The target was a Fis family transcriptional regulator from Burkholderiaceae, possibly a single domain of it.

Target sequence: MPNAKRRPSDRPPRNRTEKAYWLPLPRRDADLIILQYRLAVETIRRQRATQVEVQCVAHAVLLTAMLTELGYGRLDASLLEGAEDDVLTMLERGHASGDYSYREEGVQRLIEVINEHDRQLREVHVAALVGCNERLQACMESMAAAG

Starting binder sequence: MTPEEIIEEAARRGEPPEIVAFELLRAGASLKEVEKYLEENKEKITLPKFRLLFYYFSIIFAEAR

Modelled complex:
Amino acid sequence: MPNAKRRPSDRPPRNRTEKAYWLPLPRRDADLIILQYRLAVETIRRQRATQVEVQCVAHAVLLTAMLTELGYGRLDASLLEGAEDDVLTMLERGHASGDYSYREEGVQRLIEVINEHDRQLREVHVAALVGCNERLQACMESMAAAG
Amino acid sequence: MTPEEIIEEAARRGEPPEIVAFELLRAGASLKEVEKYLEENKEKITLPKFRLLFYYFSIIFAEAR
């Protein structure tokens, strides 16, 4: 039984964090994570974003979407899709011209996505967050290792 | 392998454009060259949210340089 195949949601792989795997993030950790995202959004709102803030915001939007697809979200699908499109437009312009300015009409949508992710960080168990990050990393590695 | 050789080989093997894009980046193609390839093959792209994933991952690759 202890060595039987287990799904990630049933038992975490590390003994040190075994019980914490079934709980949400500690409040301090969630606060630090969301602060990073909110600072990036503020920099975007002030039209001073660099690739650092862009990466940060894109990551947050992707995680929000992934968690929502797993059933851990309340955000309207069209609002989330709009935020994804806004981020994509910013990335395309940045690559074309070095200007990572964000469409002003989209900033409120982005804030709403970050508010949803804040809620997700406090409500979902660590296993779900880790799983989403692992899937994103695996996707990147699969694309990078293709050949 | 040059970007041109990668594209020719990918066409022969039937590699999905999503995979070819990252092969091109690893071979040293510029992001603009990869964007052109993706636009020319956009009808073959089936991975949901691929353009967002591409730009997200491409920033990570650029920072690793």
């Amino acid at each position: 039984m202890p060595n039987a195949k287990r799904r990630p949601s049933d038992r975490p792989p590390r003994n040190r964090t075994e019980k914490a795997y079934w709980l949400p993030l500690p409040r301090r950790d969630a606060d630090l994570i969301i602060l990073q995202y909110r600072l990036a959004v503020e920099t975007i709102r002030r039209q001073r974003a660099t690739q650092v803030e862009v990466q940060c915001v894109a990551h947050a939007v992707l995680l929000t979407a992934m968690l929502t697809e797993l059933g851990y979200g309340r955000l309207d699908a069209s609002l989330l899709e709009g935020a994804e499109d806004d981020v994509l437009t910013m990335l395309e312009r940045g690559h074309a011209s070095g200007d990572y300015s964000y469409r002003e009409e989209g900033v409120q949508r982005l804030i709403e996505v970050i508010n949803e992710h804040d809620r997700q960080l406090r409500e979902v168990h660590v296993a779900a967050l880790v799983g989403c990050n692992e899937r994103l990393q695996a996707c990147m590695e699969s694309m990078a290792a293709a050949g | 392998m040059t970007p041109e050789e990668i594209i020719e080989e990918a066409a022969r093997r039937g590699e999905p454009p999503e995979i070819v894009a990252f092969e091109l980046l690893r071979a040293g193609a510029s992001l603009k060259e990869v964007e052109k390839y993706l636009e020319e093959n956009k009808e073959k792209i089936t991975l949901p949210k691929f353009r967002l994933l591409f730009y997200y991952f491409s920033i990570i690759f650029a920072e690793a340089r």

All structures and outcomes below were computed, with nothing measured in the laboratory.

The first variant changed P to Y at position 16 of the binder and was computed to be unfavorable relative to the starting design, its parent. P16 lay in a loop and made no stable contact with the target, yet the variant could not be placed on the target with confidence. No lost contact accounted for this, although proline restricts the backbone and may have helped to shape the loop.

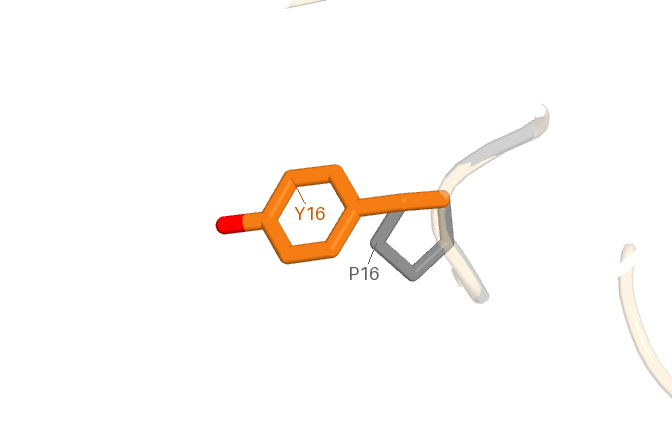
P to Y at position 16 on the parent's pose, with the old side chain gray and the new one orange; target residues, blue in these close-ups, are too distant to appear. Only one of the repeated predictions is pictured each time, with dashes for its possible hydrogen bonds; some don't hold up in repeat predictions, and the text doesn't count them.

The calculation disfavored Y to N at position 56. In the parent, Y56 projected from the binder's fourth helix, packed against target Q55, A58, H59 and L62, and hydrogen-bonded to H59. The variant had no reliable binding mode. Asparagine can form hydrogen bonds, but it was probably too short and polar to replace a ring spanning this much surface.

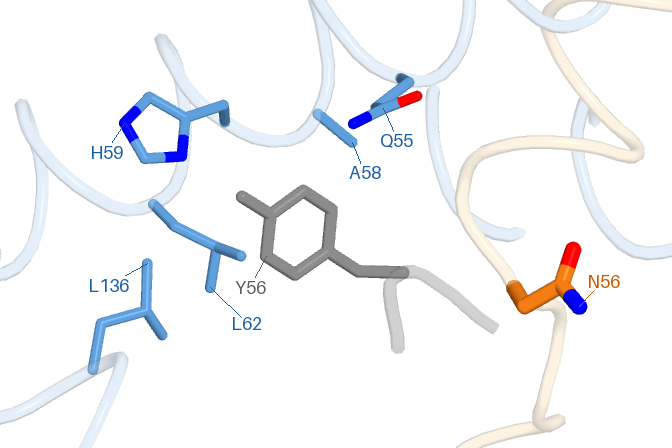
Y to N at position 56 on the parent's pose, with target Q55, A58, H59, L62 and L136.

Changing F to M at position 50 was computed to be unfavorable. F50, also on the fourth helix, had rested against target M143, and with methionine the predicted complex became uncertain. Both side chains are hydrophobic, which suggested that the rigid, flat shape of the ring mattered, either at the interface or within the binder.

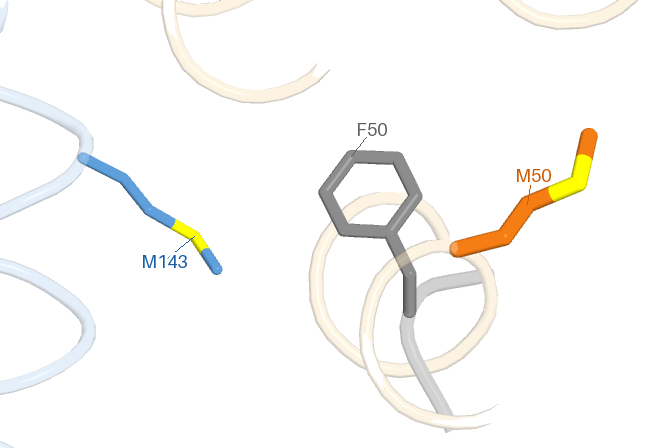
F to M at position 50 on the parent's pose, with target M143.

An edit of E to T at position 63 was computed to be roughly neutral, and the parent was retained. Near the end of the fourth helix, E63 only grazed target Q51 and Q55, while the shorter threonine made no persistent contact. These marginal interactions appeared to contribute little.

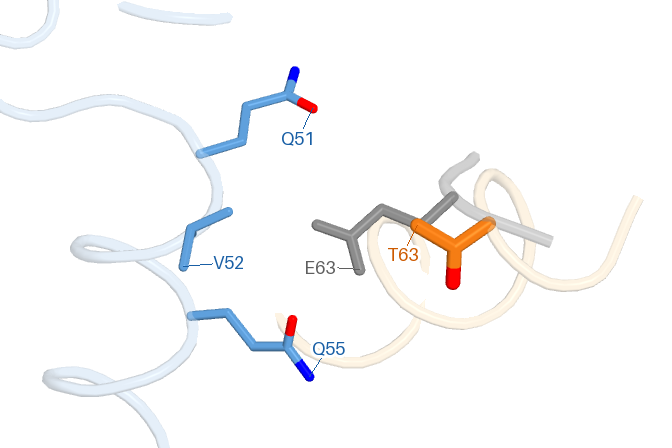
E to T at position 63, with target Q51, V52 and Q55.

The variant with F to E at position 57 was disfavored by the calculation. F57 had packed from the fourth helix onto target C139, M140 and M143, a sulfur-rich, nonpolar patch well suited to an aromatic ring. Glutamate gave no dependable placement, plausibly because it both removed that packing and brought a charge to a surface unable to compensate for it.

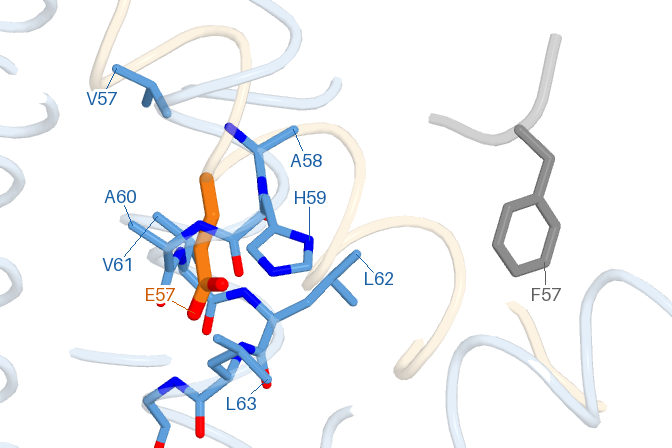
F to E at position 57 on the parent's pose, with target residues V57 through T64.

Replacing K with R at position 49 was computed to be favorable, and this variant became the parent. From the fourth helix, K49 had packed against target E84 and formed a salt bridge with it, whereas R49 formed salt bridges with both E69 and E84. The longer reach and broader charged group of arginine probably let it span the two carboxylates. On the binder's second helix, E18 also gained a salt bridge to target R135 and packing on C139, and I19 gained contact with target A138.

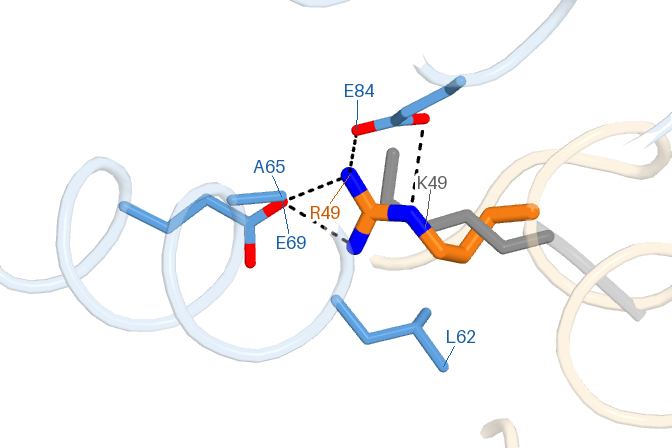
K to R at position 49, with target L62, A65, E69 and E84.

P to E at position 16 was disfavored by the calculation. In the current parent, the loop proline touched target R135, but glutamate made no lasting contact despite its complementary charge. The new contacts of binder E18 and I19 disappeared, while binder L31 gained packing on target H95 and R49 on target A65 and E84. Together with the tyrosine variant, this suggested that proline helped to position the start of the second helix.

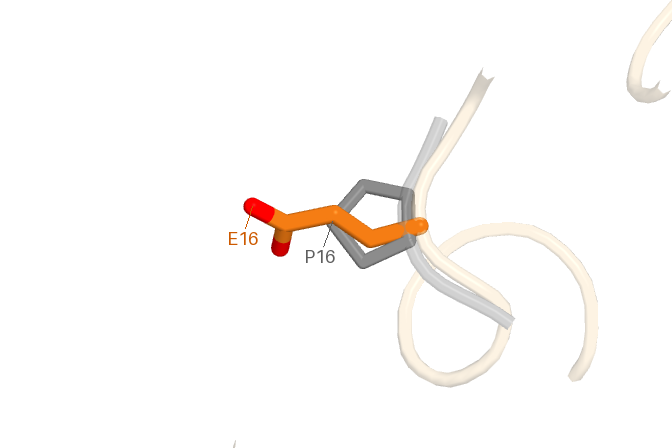
P to E at position 16, with the old binder overlaid on the new pose and no target residue within drawing range.

The calculation strongly favored I to T at position 45, and the edit was carried forward alongside R49. Neither residue, at the start of the fourth helix, contacted the target consistently. Elsewhere, binder R26 gained packing on target S142 and binder I59 on target V54, while binder E18, I19 and F22 lost packing on target C139, A138 and S142, respectively. These exchanges did not explain so large a gain. A small polar residue may have suited the helix start better than isoleucine did.

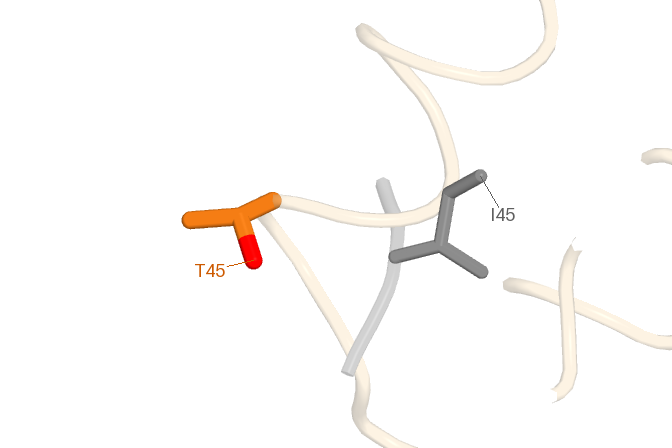
I to T at position 45, with the old binder overlaid on the new pose and no target residue near enough to show.

Reverting R to K at position 49 in this new parent was computed to be strongly unfavorable. Lysine kept the salt bridge to target E84 but lost the one to E69. Binder Y56 regained its hydrogen bond to target H59, and binder I59 lost contact with target V54. The result supported the inference that engaging both glutamates mattered more than simply carrying a positive charge.

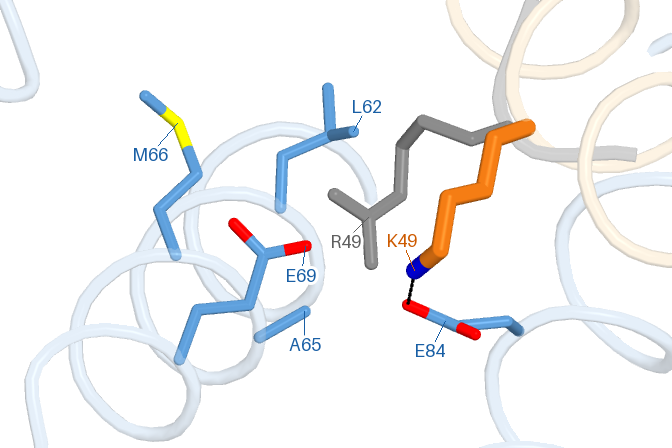
R to K at position 49, with target L62, A65, M66, E69 and E84.

Substituting F with Y at position 57 was heavily disfavored by the calculation. The parent's ring lay against target C139, M140 and M143, and the addition of a single hydroxyl left no credible model of the complex. The hydroxyl may have crowded the patch or been buried without a partner. Glutamate and tyrosine thus both pointed to a site intolerant of polar groups.

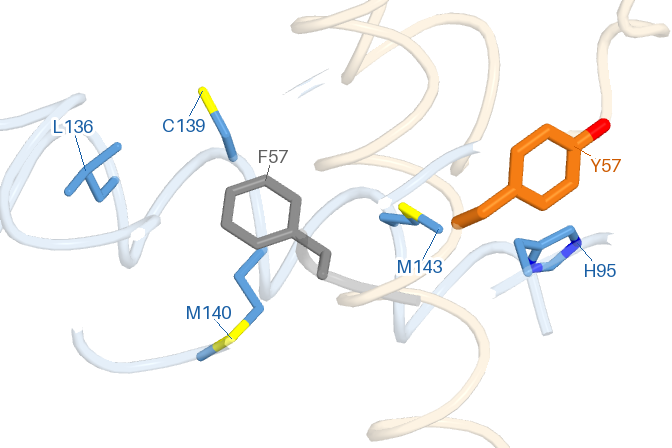
F to Y at position 57 on the parent's pose, with target H95, L136, C139, M140 and M143.

The next variant combined R to Q at position 49 with I to V at position 60 and was computed to be highly unfavorable. R49 had bridged target E69 and E84, and I60, on the same helix, had packed against target Q55 and M140. The variant's position on the target was unresolved. Glutamine removed the charge and valine shortened a hydrophobic contact, but the two effects could not be separated.

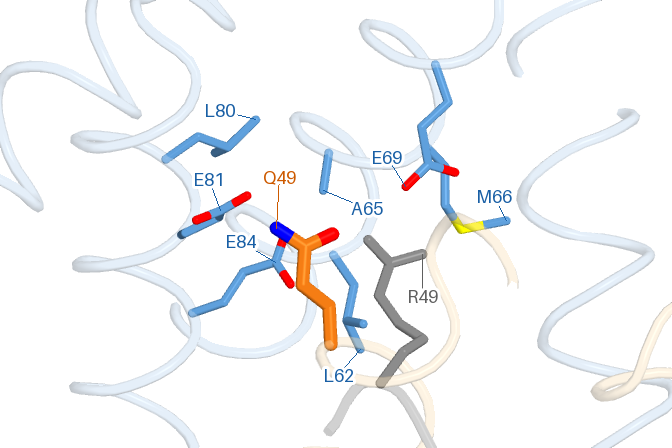
R to Q at position 49 on the parent's pose, with nearby target residues including A65, E69, E81 and E84.

I to Y at position 59 was also computed to be strongly unfavorable. Late in the fourth helix, I59 had fitted against target Q51, V54 and the loop residue Y100. No trustworthy arrangement emerged with tyrosine, whose longer, rigid side chain may have been too bulky for a space that accommodated a compact, branched one.

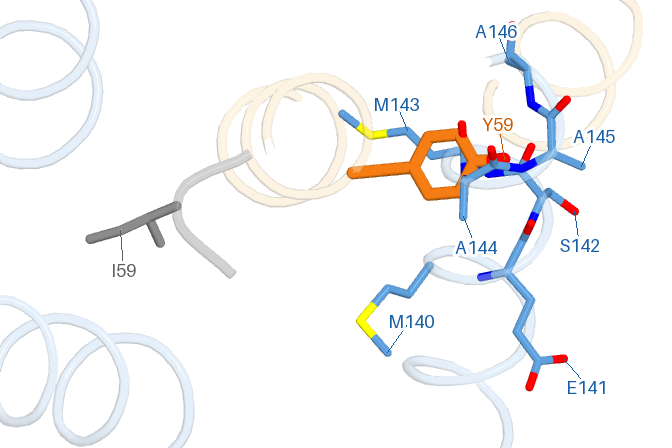
I to Y at position 59 on the parent's pose, with target residues M140 through A146.

Pairing F to V at position 22 with Y to L at position 56 was sharply disfavored by the calculation. F22 had packed from the second helix onto target C139 and M143, and Y56 had covered target Q55, A58, H59 and L62. With both rings replaced by smaller aliphatic groups, the binder could not be confidently located. Reduced packing was a plausible cause, though neither edit could be singled out.

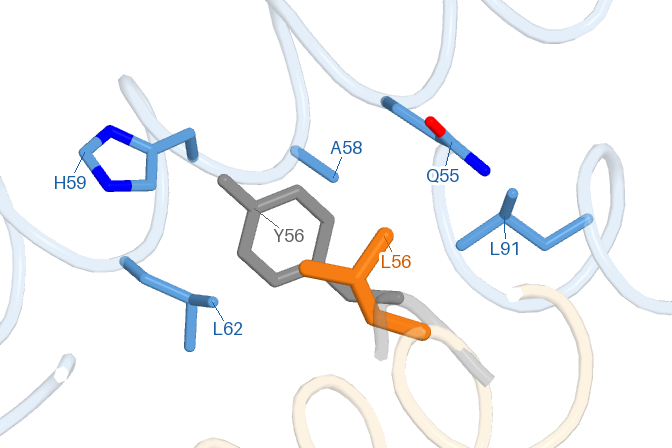
Y to L at position 56, with target Q55, A58, H59, L62 and L91.

A variant carrying R to A at position 26 and Y to L at position 56 was computed to be highly unfavorable. R26, on the second helix, had lain against target S142 and A145, which alanine would be less able to reach. The predicted complex was again unreliable. The leucine shared with the previous variant, together with the earlier asparagine result, suggested a need for a large ring at position 56, but leucine was never tested alone.

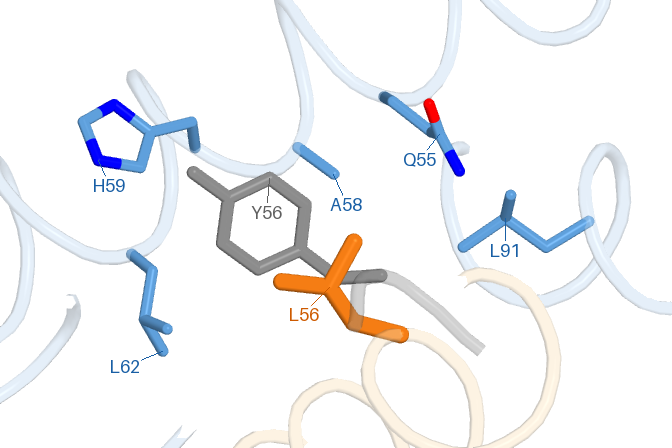
Y to L at position 56, with surrounding target residues Q55, A58, H59, L62 and L91.

The calculation favored K to P at position 44 combined with F to W at position 54, and both edits entered the parent. Position 44, in the loop preceding the fourth helix, had no regular target contact before or after. W54 packed on target M143, as F54 had. Binder R49 added packing on target E84, whereas binder E18 lost its salt bridge to target R135, and binder I59 and I60 lost contact with target V54 and Q55, respectively. Proline may have stiffened the loop, or the larger ring may have covered M143 more fully, but the contacts did not establish which edit helped.

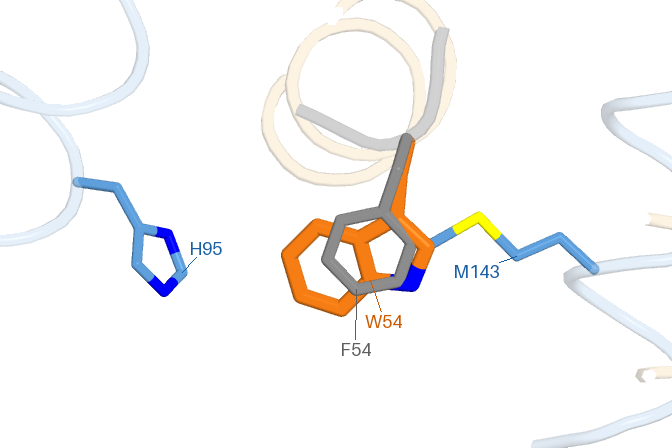
F to W at position 54, with target H95 and M143.

Changing F to L at position 22 was computed to be strongly unfavorable. The parent's F22 packed on target C139 and M143, and the leucine variant lacked a well-defined binding mode. This single edit suggested that hydrophobicity alone was insufficient and that the sulfur-containing residues were better matched by a broad aromatic face, consistent with the earlier valine-containing variant.

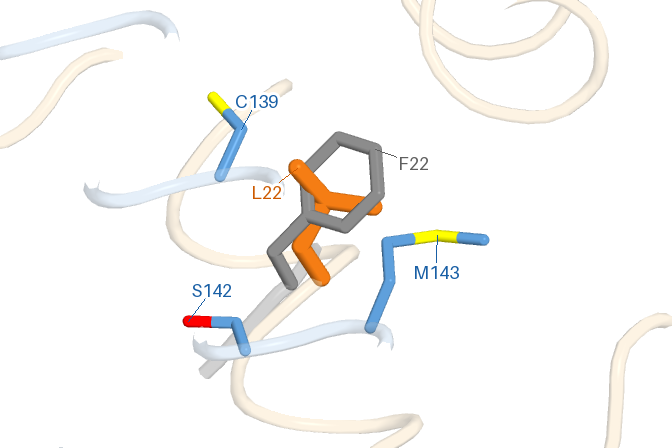
F to L at position 22, with target C139, S142 and M143.

R to K at position 49, now made in the parent carrying P44 and W54, was heavily disfavored by the calculation. Arginine had formed salt bridges with target E69 and E84 and packed against E84. With lysine, the complex could no longer be modelled with confidence. The predicted preference for arginine therefore held in all three backgrounds in which the two were compared.

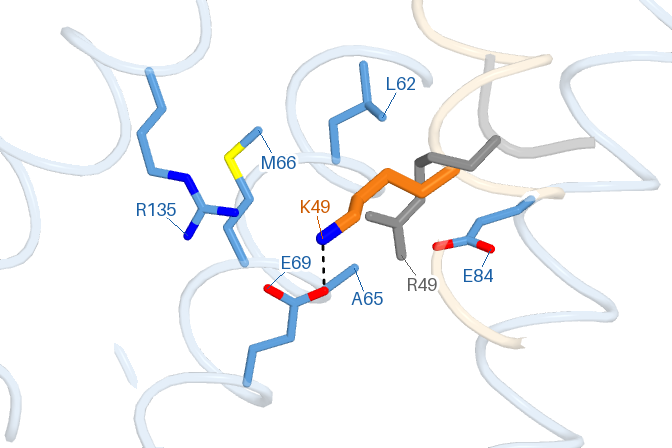
R to K at position 49, with target L62, A65, M66, E69, E84 and R135.

The best design overall carried K to P at position 44, I to T at position 45, K to R at position 49 and F to W at position 54. It was computed to be far more favorable than the starting design, and its interface was predicted with confidence.

Final binder sequence: MTPEEIIEEAARRGEPPEIVAFELLRAGASLKEVEKYLEENKEPTTLPRFRLLWYYFSIIFAEAR

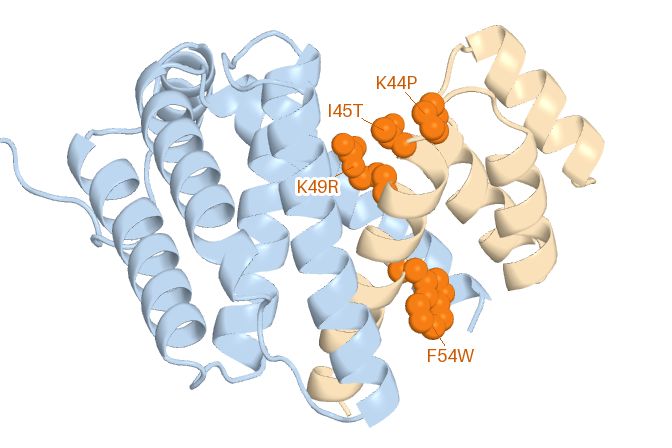
The final complex, with the target pale blue, the binder pale orange and the side chains differing from the start shown as orange spheres.

Overall, the predictions favored a binder whose fourth helix presented a largely hydrophobic face, supported by the second helix. The target patch around C139, M140 and M143 was best served by phenylalanine at binder positions 22 and 57, with W54, I60 and F61 adding packing. Tyrosine was preferred at binder position 56, against target Q55, A58, H59 and L62, and compact isoleucine at position 59, beside target Q51 and Y100. Binder L52, L53 and Y55 together covered target L62, V87, L88 and L91, although they were never varied. The clearest electrostatic preference was for arginine at position 49, bridging target E69 and E84.

Outside this core, the predictions favored threonine at binder position 45, which touched target E81 in the final model, and keeping P16 and F50. P44 and W54 were supported only as a pair, and position 63 tolerated threonine. The changes to avoid, according to the calculation, were smaller nonaromatic side chains at positions 22, 50 and 56, polar groups at 57, a bulky ring at 59, and replacement of the arginine at 49, even with lysine.